# Designing a minibinder against a DUF7793 domain-containing protein

The site on this target, a DUF7793 domain-containing protein from a Flavobacteriales bacterium, mixes oily and charged chemistry. Leucine, isoleucine and valine side chains lie among acidic, basic and polar ones, mostly on helices. A binder has to cover the hydrophobic surface while leaving the polar groups with water or a suitable partner.

Target sequence: MQATKNMNNQELFFSDVTLWEEDGVISFSFEENTIIDAELVYQLCDEFSSFEKSQTKKSVLLNLDGVTGVTLEGLCLLNQKLDGVSNRKAVLVNNENTDIIGRVFVNSIKHNQPTKVFKSALEANAWMN

Starting binder, 81 residues: MIINVDISDIESEENRERVREFIKTFVDVIADIMKERGQPGVKAEVKFEEGGLINVILPDDDFIINLFIQLVRLFIEMVQQ

Modelled complex:
């Protein structure tokens, strides 16, 4: 998968996901109608490796806006990678379906780092800092 | 909707319990959501029966039902590997 990088705002863009770091928070934003599956997570392998090399674990903001489906394999693999780079994970949800996805992720997948669902970006940011 | 899940073919009691816990957690998430939406009368329940039968009641919502079926089927496949 070819990735396009934008360095002006320390943002990295991939075909289905935008990833950036700001103030110790790694943020994820998804394209509309994205399915989180193992292939999507594999596209991010180099970036996960880069964050692991920093040896400073950070907060993660997983913004599910745009996500319309998930696979169990995708959620488990994503969580494995996020736990490797984070000290806590905030999951931001924005509608009835992302609320279900977010709560299933938080409650049905084993997390090795604190993980919470939020309906407000302000509350998520407060919790992560 | 009523969904019957049969886990009698899973040989390990530990793996059967993992499936029960996964299903219970999913159903509890849905029940909490229904309560928060002001719909506490909408049923989301699970009953664990003898012989590896699991009776699940979920709201008649295509997203919820399809997500449940996909995730449970894949979870069962995963624990049997």
């Amino acid at each position: 998968m070819q990735a396009t990088k934008n360095m002006n705002n320390q943002e990295l863009f991939f075909s289905d996901v935008t990833l950036w770091e700001e103030d110790g928070v790694i943020s994820f934003s998804f394209e509309e109608n994205t399915i989180i599956d193992a292939e999507l997570v594999y596209q991010l392998c180099d970036e996960f490796s880069s964050f692991e090399k920093s040896q400073t674990k950070k907060s993660v903001l997983l913004n599910l806006d745009g996500v319309t489906g998930v696979t169990l394999e995708g959620l488990c693999l994503l969580n494995q990678k996020l736990d490797g780079v984070s000290n806590r994970k905030a999951v931001l949800v924005n509608n009835e379906n992302t609320d279900i996805i977010g709560r299933v992720f938080v409650n049905s997948i084993k997390h090795n780092q604190p993980t919470k669902v939020f309906k407000s970006a302000l509350e998520a940011n407060a919790w992560m800092n | 909707m009523i969904i019957n899940v049969d886990i009698s073919d899973i040989e390990s009691e530990e793996n059967r319990e993992r499936v029960r816990e996964f299903i219970k957690t999913f159903v509890d998430v849905i029940a909490d959501i229904m309560k928060e939406r002001g719909q506490p009368g909408v049923k989301a329940e699970v009953k664990f029966e003898e012989g590896g039968l699991i009776n699940v009641i979920l709201p008649d919502d295509d997203f919820i039902i399809n997500l449940f079926i996909q995730l449970v089927r894949l979870f069962i496949e995963m624990v049997q590997q």

The binder meets the site with two helices. All structures and binding outcomes here are computed predictions, not measurements. Each design is compared with the baseline, the best design so far.

## 1. Phe63Leu

Binder Phe63, on helix 2, rests against target Asn97, Ile100 and Ile101. Put simply, Phe63Leu is predicted to make this binder stick far less tightly. Leucine reaches the same residues, while binder Phe22 loses touch with target Leu72. The smaller side chain probably fills this patch less well than the ring. Phe63 stays.

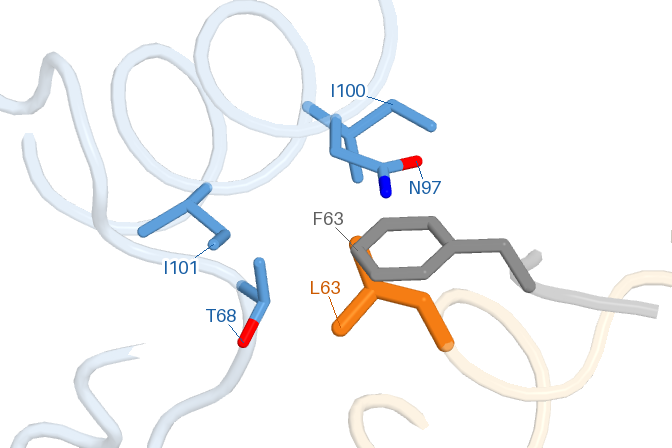
Phe63Leu, with the old side chain gray, the new one orange, and target Thr68, Asn97, Ile100 and Ile101 blue. The close-ups each come from a single predicted structure, whose polar contacts are dashed; some don't hold up in repeat predictions, and the text doesn't count them.

## 2. Asn15His + Ile33Val

On binder helix 1, Asn15 makes no lasting target contact, and Ile33 lies against target Ile100 and Arg103. The pair leaves predicted binding about the same. His15 also finds no partner and Val33 keeps the isoleucine's contacts, which may explain the tolerance. Neither mutation is kept.

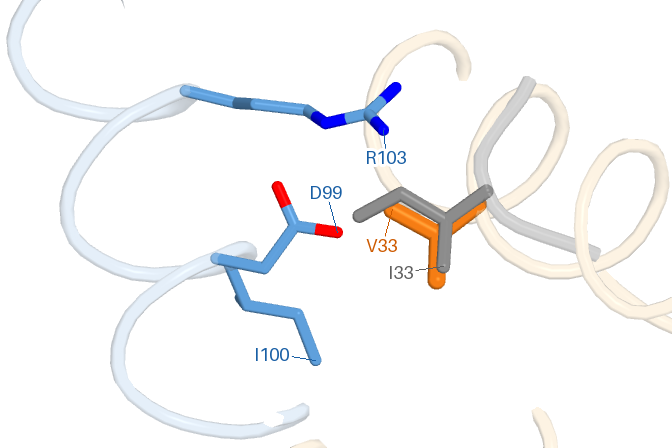
Ile33Val beside target Asp99, Ile100 and Arg103.

## 3. Phe22Tyr

Binder Phe22, on helix 1, touches target Leu72 and Ser108. With Phe22Tyr, the complex is predicted to form far less readily. Tyrosine has the same neighbours, so the contacts alone do not explain the loss. Its hydroxyl may be partly buried without a hydrogen-bond partner. Phe22 stays.

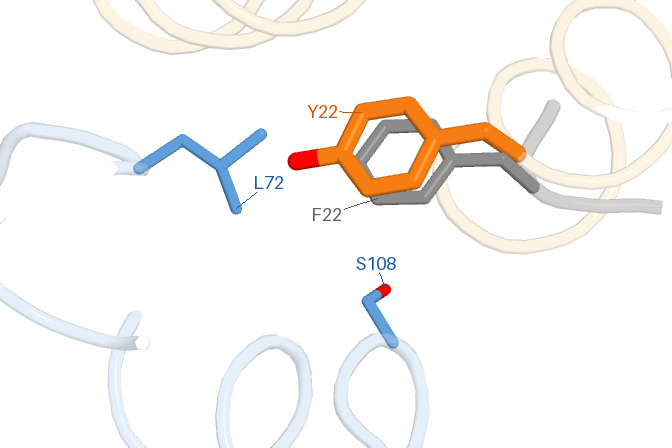
Phe22Tyr beside target Leu72 and Ser108.

## 4. Phe75Met

Binder Phe75, on helix 2, leans on target Leu72. Phe75Met is expected to make the binder hold less tightly. Methionine still meets Leu72, so the cause is unclear, though its flexible chain may cost more to fix in place. The baseline stands.

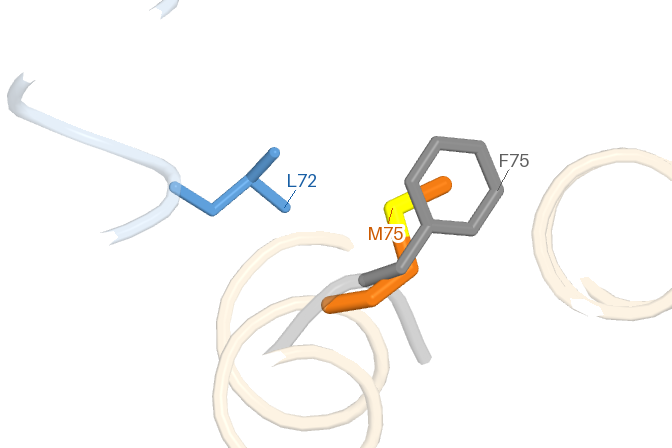
Phe75Met beside target Leu72.

## 5. Glu36Gln

Binder Glu36, on helix 1, forms a salt bridge with target Arg103 but also sits near the negative target Asp99. Glu36Gln makes predicted binding much weaker. Gln36 hydrogen-bonds to Arg103, and binder Asp32 takes up a salt bridge with that arginine. The attraction from position 36 apparently outweighs any repulsion from Asp99, and the new pairings seem not to replace it. Glu36 stays.

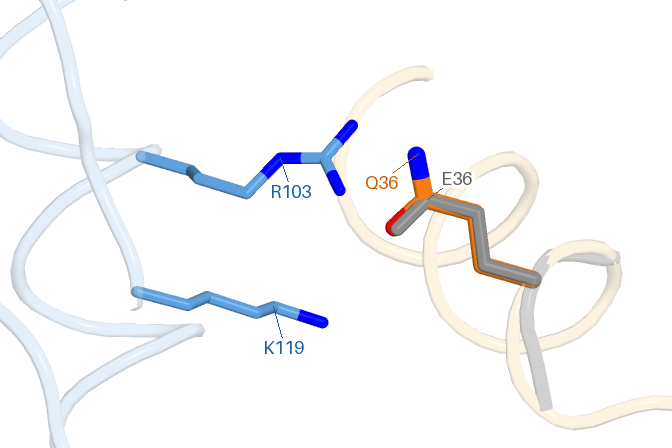
Glu36Gln beside target Arg103 and Lys119.

## 6. Arg37Lys + Gln39Arg

Binder Arg37, on helix 1, lies against target Glu96 and forms a salt bridge with it, while Gln39, in the following loop, has no regular target partner. With both mutations, the complex is predicted to form more readily.

Lys37 still touches Glu96, but the salt bridge now comes from Arg39. Binder Ile33 gains contact with target Asp99, while binder Phe22 and Val29 part from target Leu72 and Asn107, respectively. The loop may offer a better approach to Glu96, although neither mutation can be credited alone. Both enter the baseline.

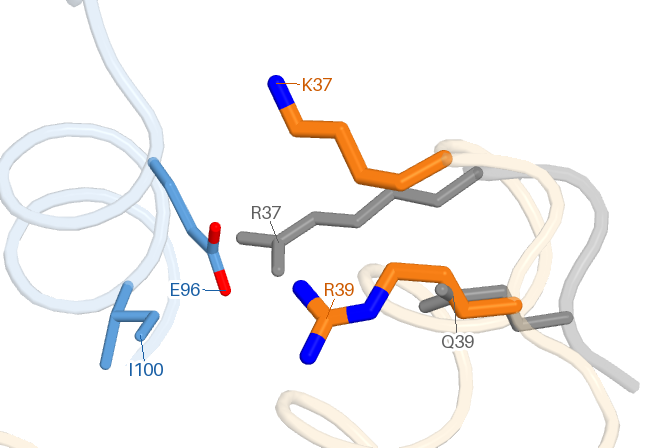
Arg37Lys + Gln39Arg beside target Glu96 and Ile100.

## 7. Lys37Asn

Binder Lys37 touches target Glu96 without a salt bridge. Lys37Asn makes predicted binding stronger. Asn37 hydrogen-bonds to Glu96, which also gains contact with binder Ile33 and now lies near the like-charged binder Asp61. Binder Phe22 regains target Leu72. With Arg39 supplying a positive charge, a short amide may fit here better than another long cation. Asn37 is carried forward.

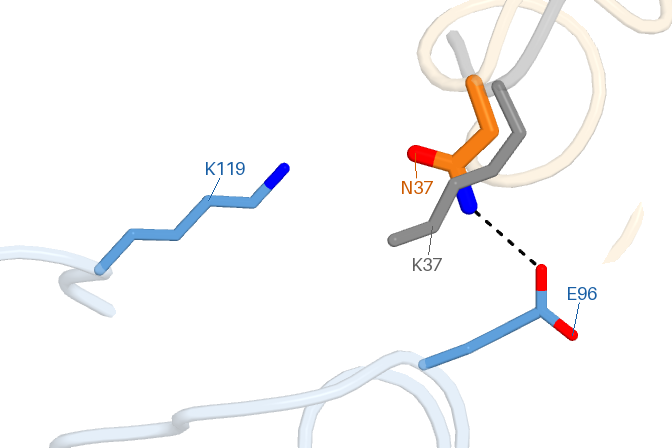
Lys37Asn beside target Glu96 and Lys119.

## 8. Leu74Glu

Binder Leu74, on helix 2, sits against target Leu72. Put simply, Leu74Glu is predicted to make this binder stick more tightly. Glu74 touches target Thr71 and Leu72 and hydrogen-bonds to the Leu72 backbone. A polar side chain may suit a spot where the target's main chain is accessible. Glu74 joins the baseline.

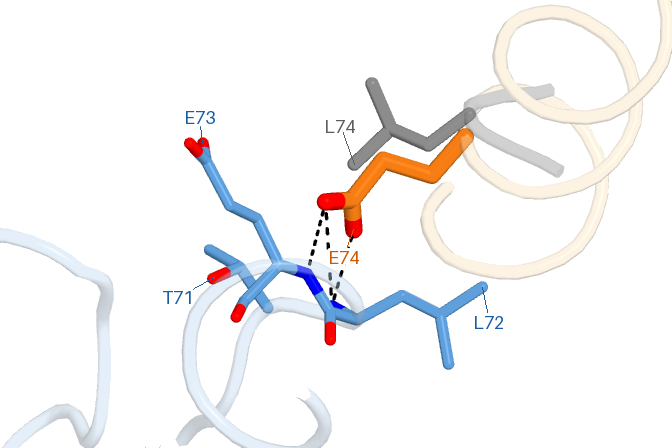
Leu74Glu beside target Thr71, Leu72 and Glu73.

## 9. Val29Ala + Phe75Val

Binder Val29, on helix 1, contacts target Arg103, and binder Phe75 contacts target Leu72. Together, the mutations make little difference to predicted binding. Ala29 still reaches Arg103, but Val75 only grazes Leu72. New packing of binder Phe26 against target Ile100, and binder Leu71 against target Val104, may compensate. The ring at 75 thus seems dispensable in this combination, despite the methionine result. Neither mutation is kept.

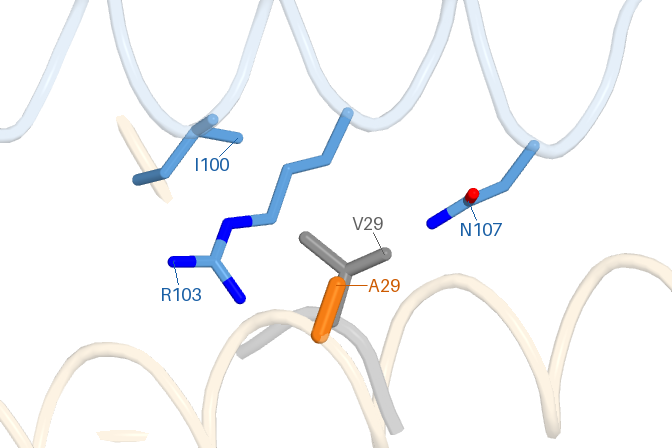
Val29Ala beside target Ile100, Arg103 and Asn107.

## 10. Met34Arg

Binder Met34, on helix 1, rests on target Glu96. With Met34Arg, the modelled complex forms about as readily. Arg34 keeps the contact and adds a salt bridge, but binder Asn37 loses its hydrogen bond to Glu96. One interaction may simply replace the other. Met34 stays.

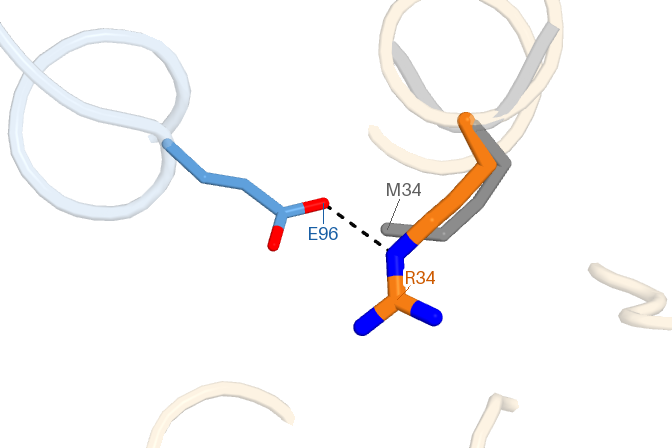
Met34Arg beside target Glu96.

## 11. Met34Glu

The same binder methionine, next to target Glu96, now becomes an acid. Met34Glu is predicted to leave the binder sticking much as before. Glu34 brings a like charge near Glu96, while that of binder Asp61 is no longer close, so the repulsions may balance. Glu96 also exchanges packing with binder Ile33 for binder Asn37, and binder Thr25 meets target Ser108. The baseline stands.

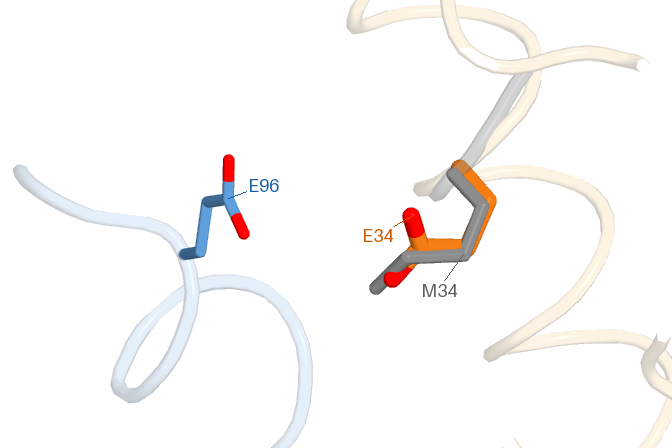
Met34Glu beside target Glu96.

## 12. Leu71Pro

Binder Leu71, within helix 2, nestles against target Thr71 and Leu72. Leu71Pro makes predicted binding much weaker. Pro71 only brushes target Val70 and Leu72. Binder Glu36 loses its salt bridge to target Lys119, binder Gln70 loses its hydrogen bond to the target Val70 backbone, and binder Phe63 trades target Ile100 for Thr68. Proline lacks the backbone NH that a helix needs, so it probably distorts helix 2 and shifts the wider interface. Leu71 stays.

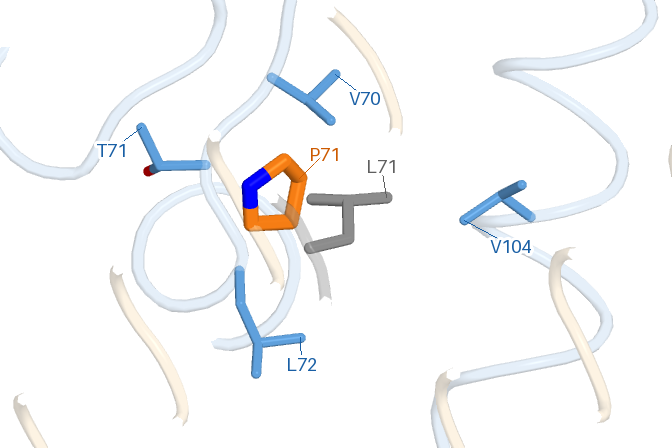
Leu71Pro beside target Val70, Thr71, Leu72 and Val104.

## 13. Met34Lys

Lysine replaces binder Met34, which touches target Glu96. With Met34Lys, the complex is expected to form about as readily. Lys34 keeps the contact and adds a salt bridge, with nothing lost elsewhere. Since arginine, glutamate and lysine fare alike, charge here seems to matter little, perhaps because binder Arg39 already pairs with Glu96. The mutation is not kept.

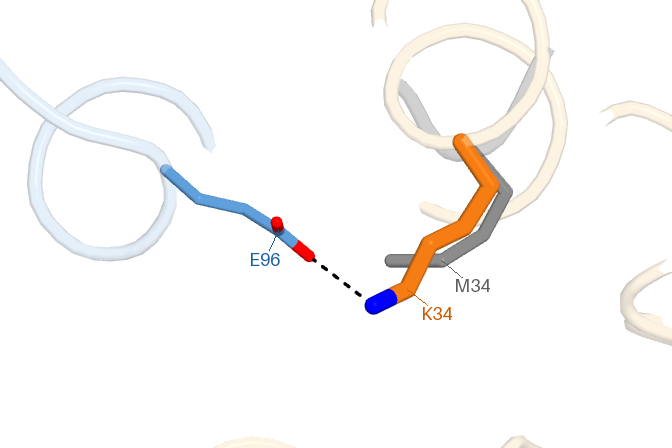
Met34Lys beside target Glu96.

## 14. Glu21Lys

Binder Glu21, on helix 1, has no persistent contact with the target. Glu21Lys is predicted to leave the binder holding about as tightly. Lys21 finds no partner either, so the reversed charge is probably too distant to matter. The baseline stands.

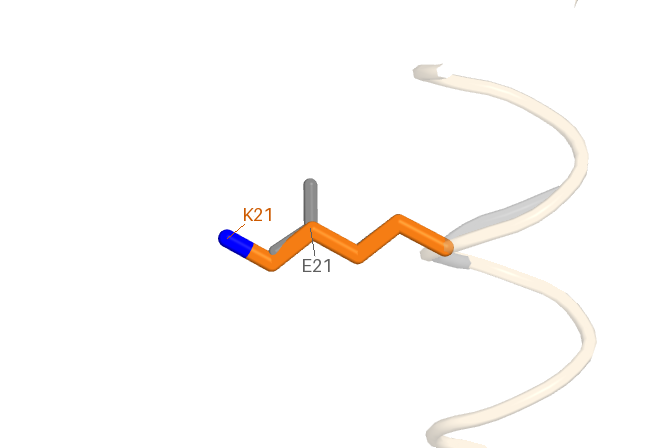
Glu21Lys, with no target residue near enough to be drawn.

## 15. Leu71Ile

Binder Leu71, against target Thr71 and Leu72, is exchanged for its isomer. Leu71Ile makes predicted binding essentially no different. Ile71 retains only Leu72, binder Gln70 loses its hydrogen bond to the target backbone, and binder Glu74 comes near the like-charged target Glu73. Unlike proline, isoleucine probably preserves the helix and enough hydrophobic packing. Leu71 stays.

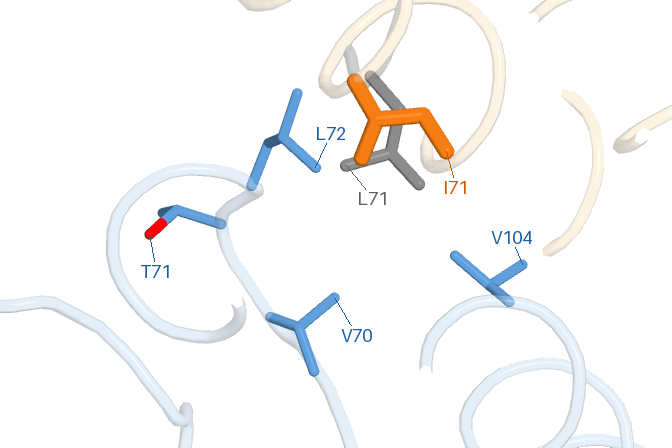
Leu71Ile beside target Val70, Thr71, Leu72 and Val104.

## 16. Glu74Ser

Binder Glu74 touches target Thr71 and Leu72 and hydrogen-bonds to the Leu72 backbone. With Glu74Ser, the modelled complex forms about as readily. Ser74 touches Leu72 without that bond, and binder Thr25 gains contact with target Ser108. The earlier gain from Leu74Glu may therefore owe more to replacing leucine with a polar residue than to the specific hydrogen bond. Glu74 stays.

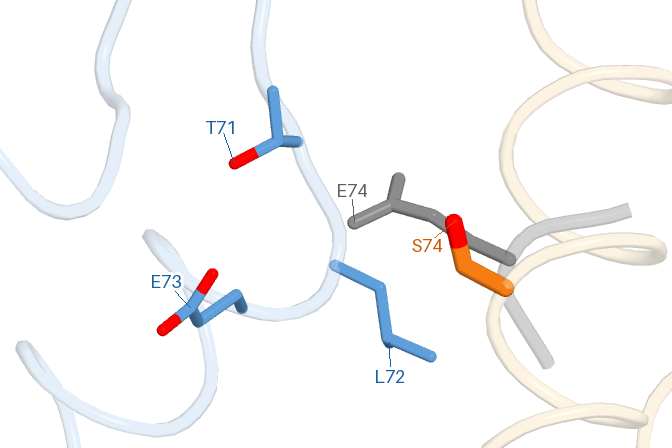
Glu74Ser beside target Thr71, Leu72 and Glu73.

## What this target wants from a binder

The best overall is design 8, which differs from the start by Arg37Asn + Gln39Arg + Leu74Glu. It is predicted to bind far better than the starting binder, and its interface is modelled with confidence.

Final sequence: MIINVDISDIESEENRERVREFIKTFVDVIADIMKENGRPGVKAEVKFEEGGLINVILPDDDFIINLFIQLVREFIEMVQQ

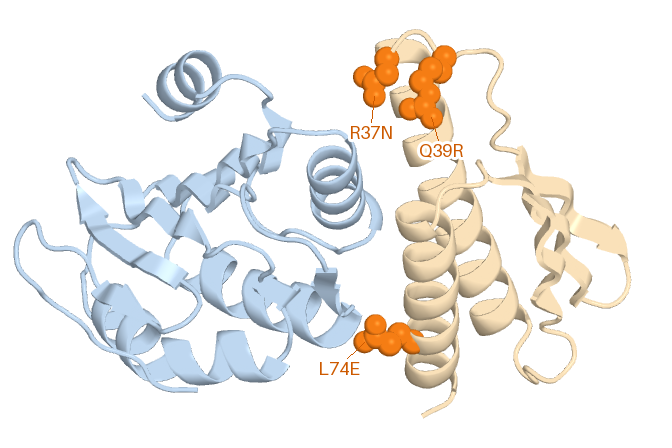
The final complex, with the target pale blue, the binder pale orange, and side chains that differ from the start as orange spheres.

The predictions favor a hydrophobic centre. Binder Phe63 covers target Ile100 and Ile101, while binder Phe22, Leu71 and Phe75 gather around target Leu72. Phenylalanine is preferred at 22 and 63, and either leucine or isoleucine serves at 71. Binder Phe26, Ile30 and Ile64 add packing but are not tested by mutation.

Around that centre, the predictions favor well-placed polar groups on the binder: an acid at 36 facing target Arg103 and Lys119, Asn37 together with Arg39 facing target Glu96, and glutamate or serine at 74. Binder positions 21 and 34 accept either charge, and an extra salt bridge from 34 brings no predicted gain.

The predictions argue most strongly against leucine at 63, tyrosine at 22, glutamine at 36 and proline at 71, and also against methionine at 75.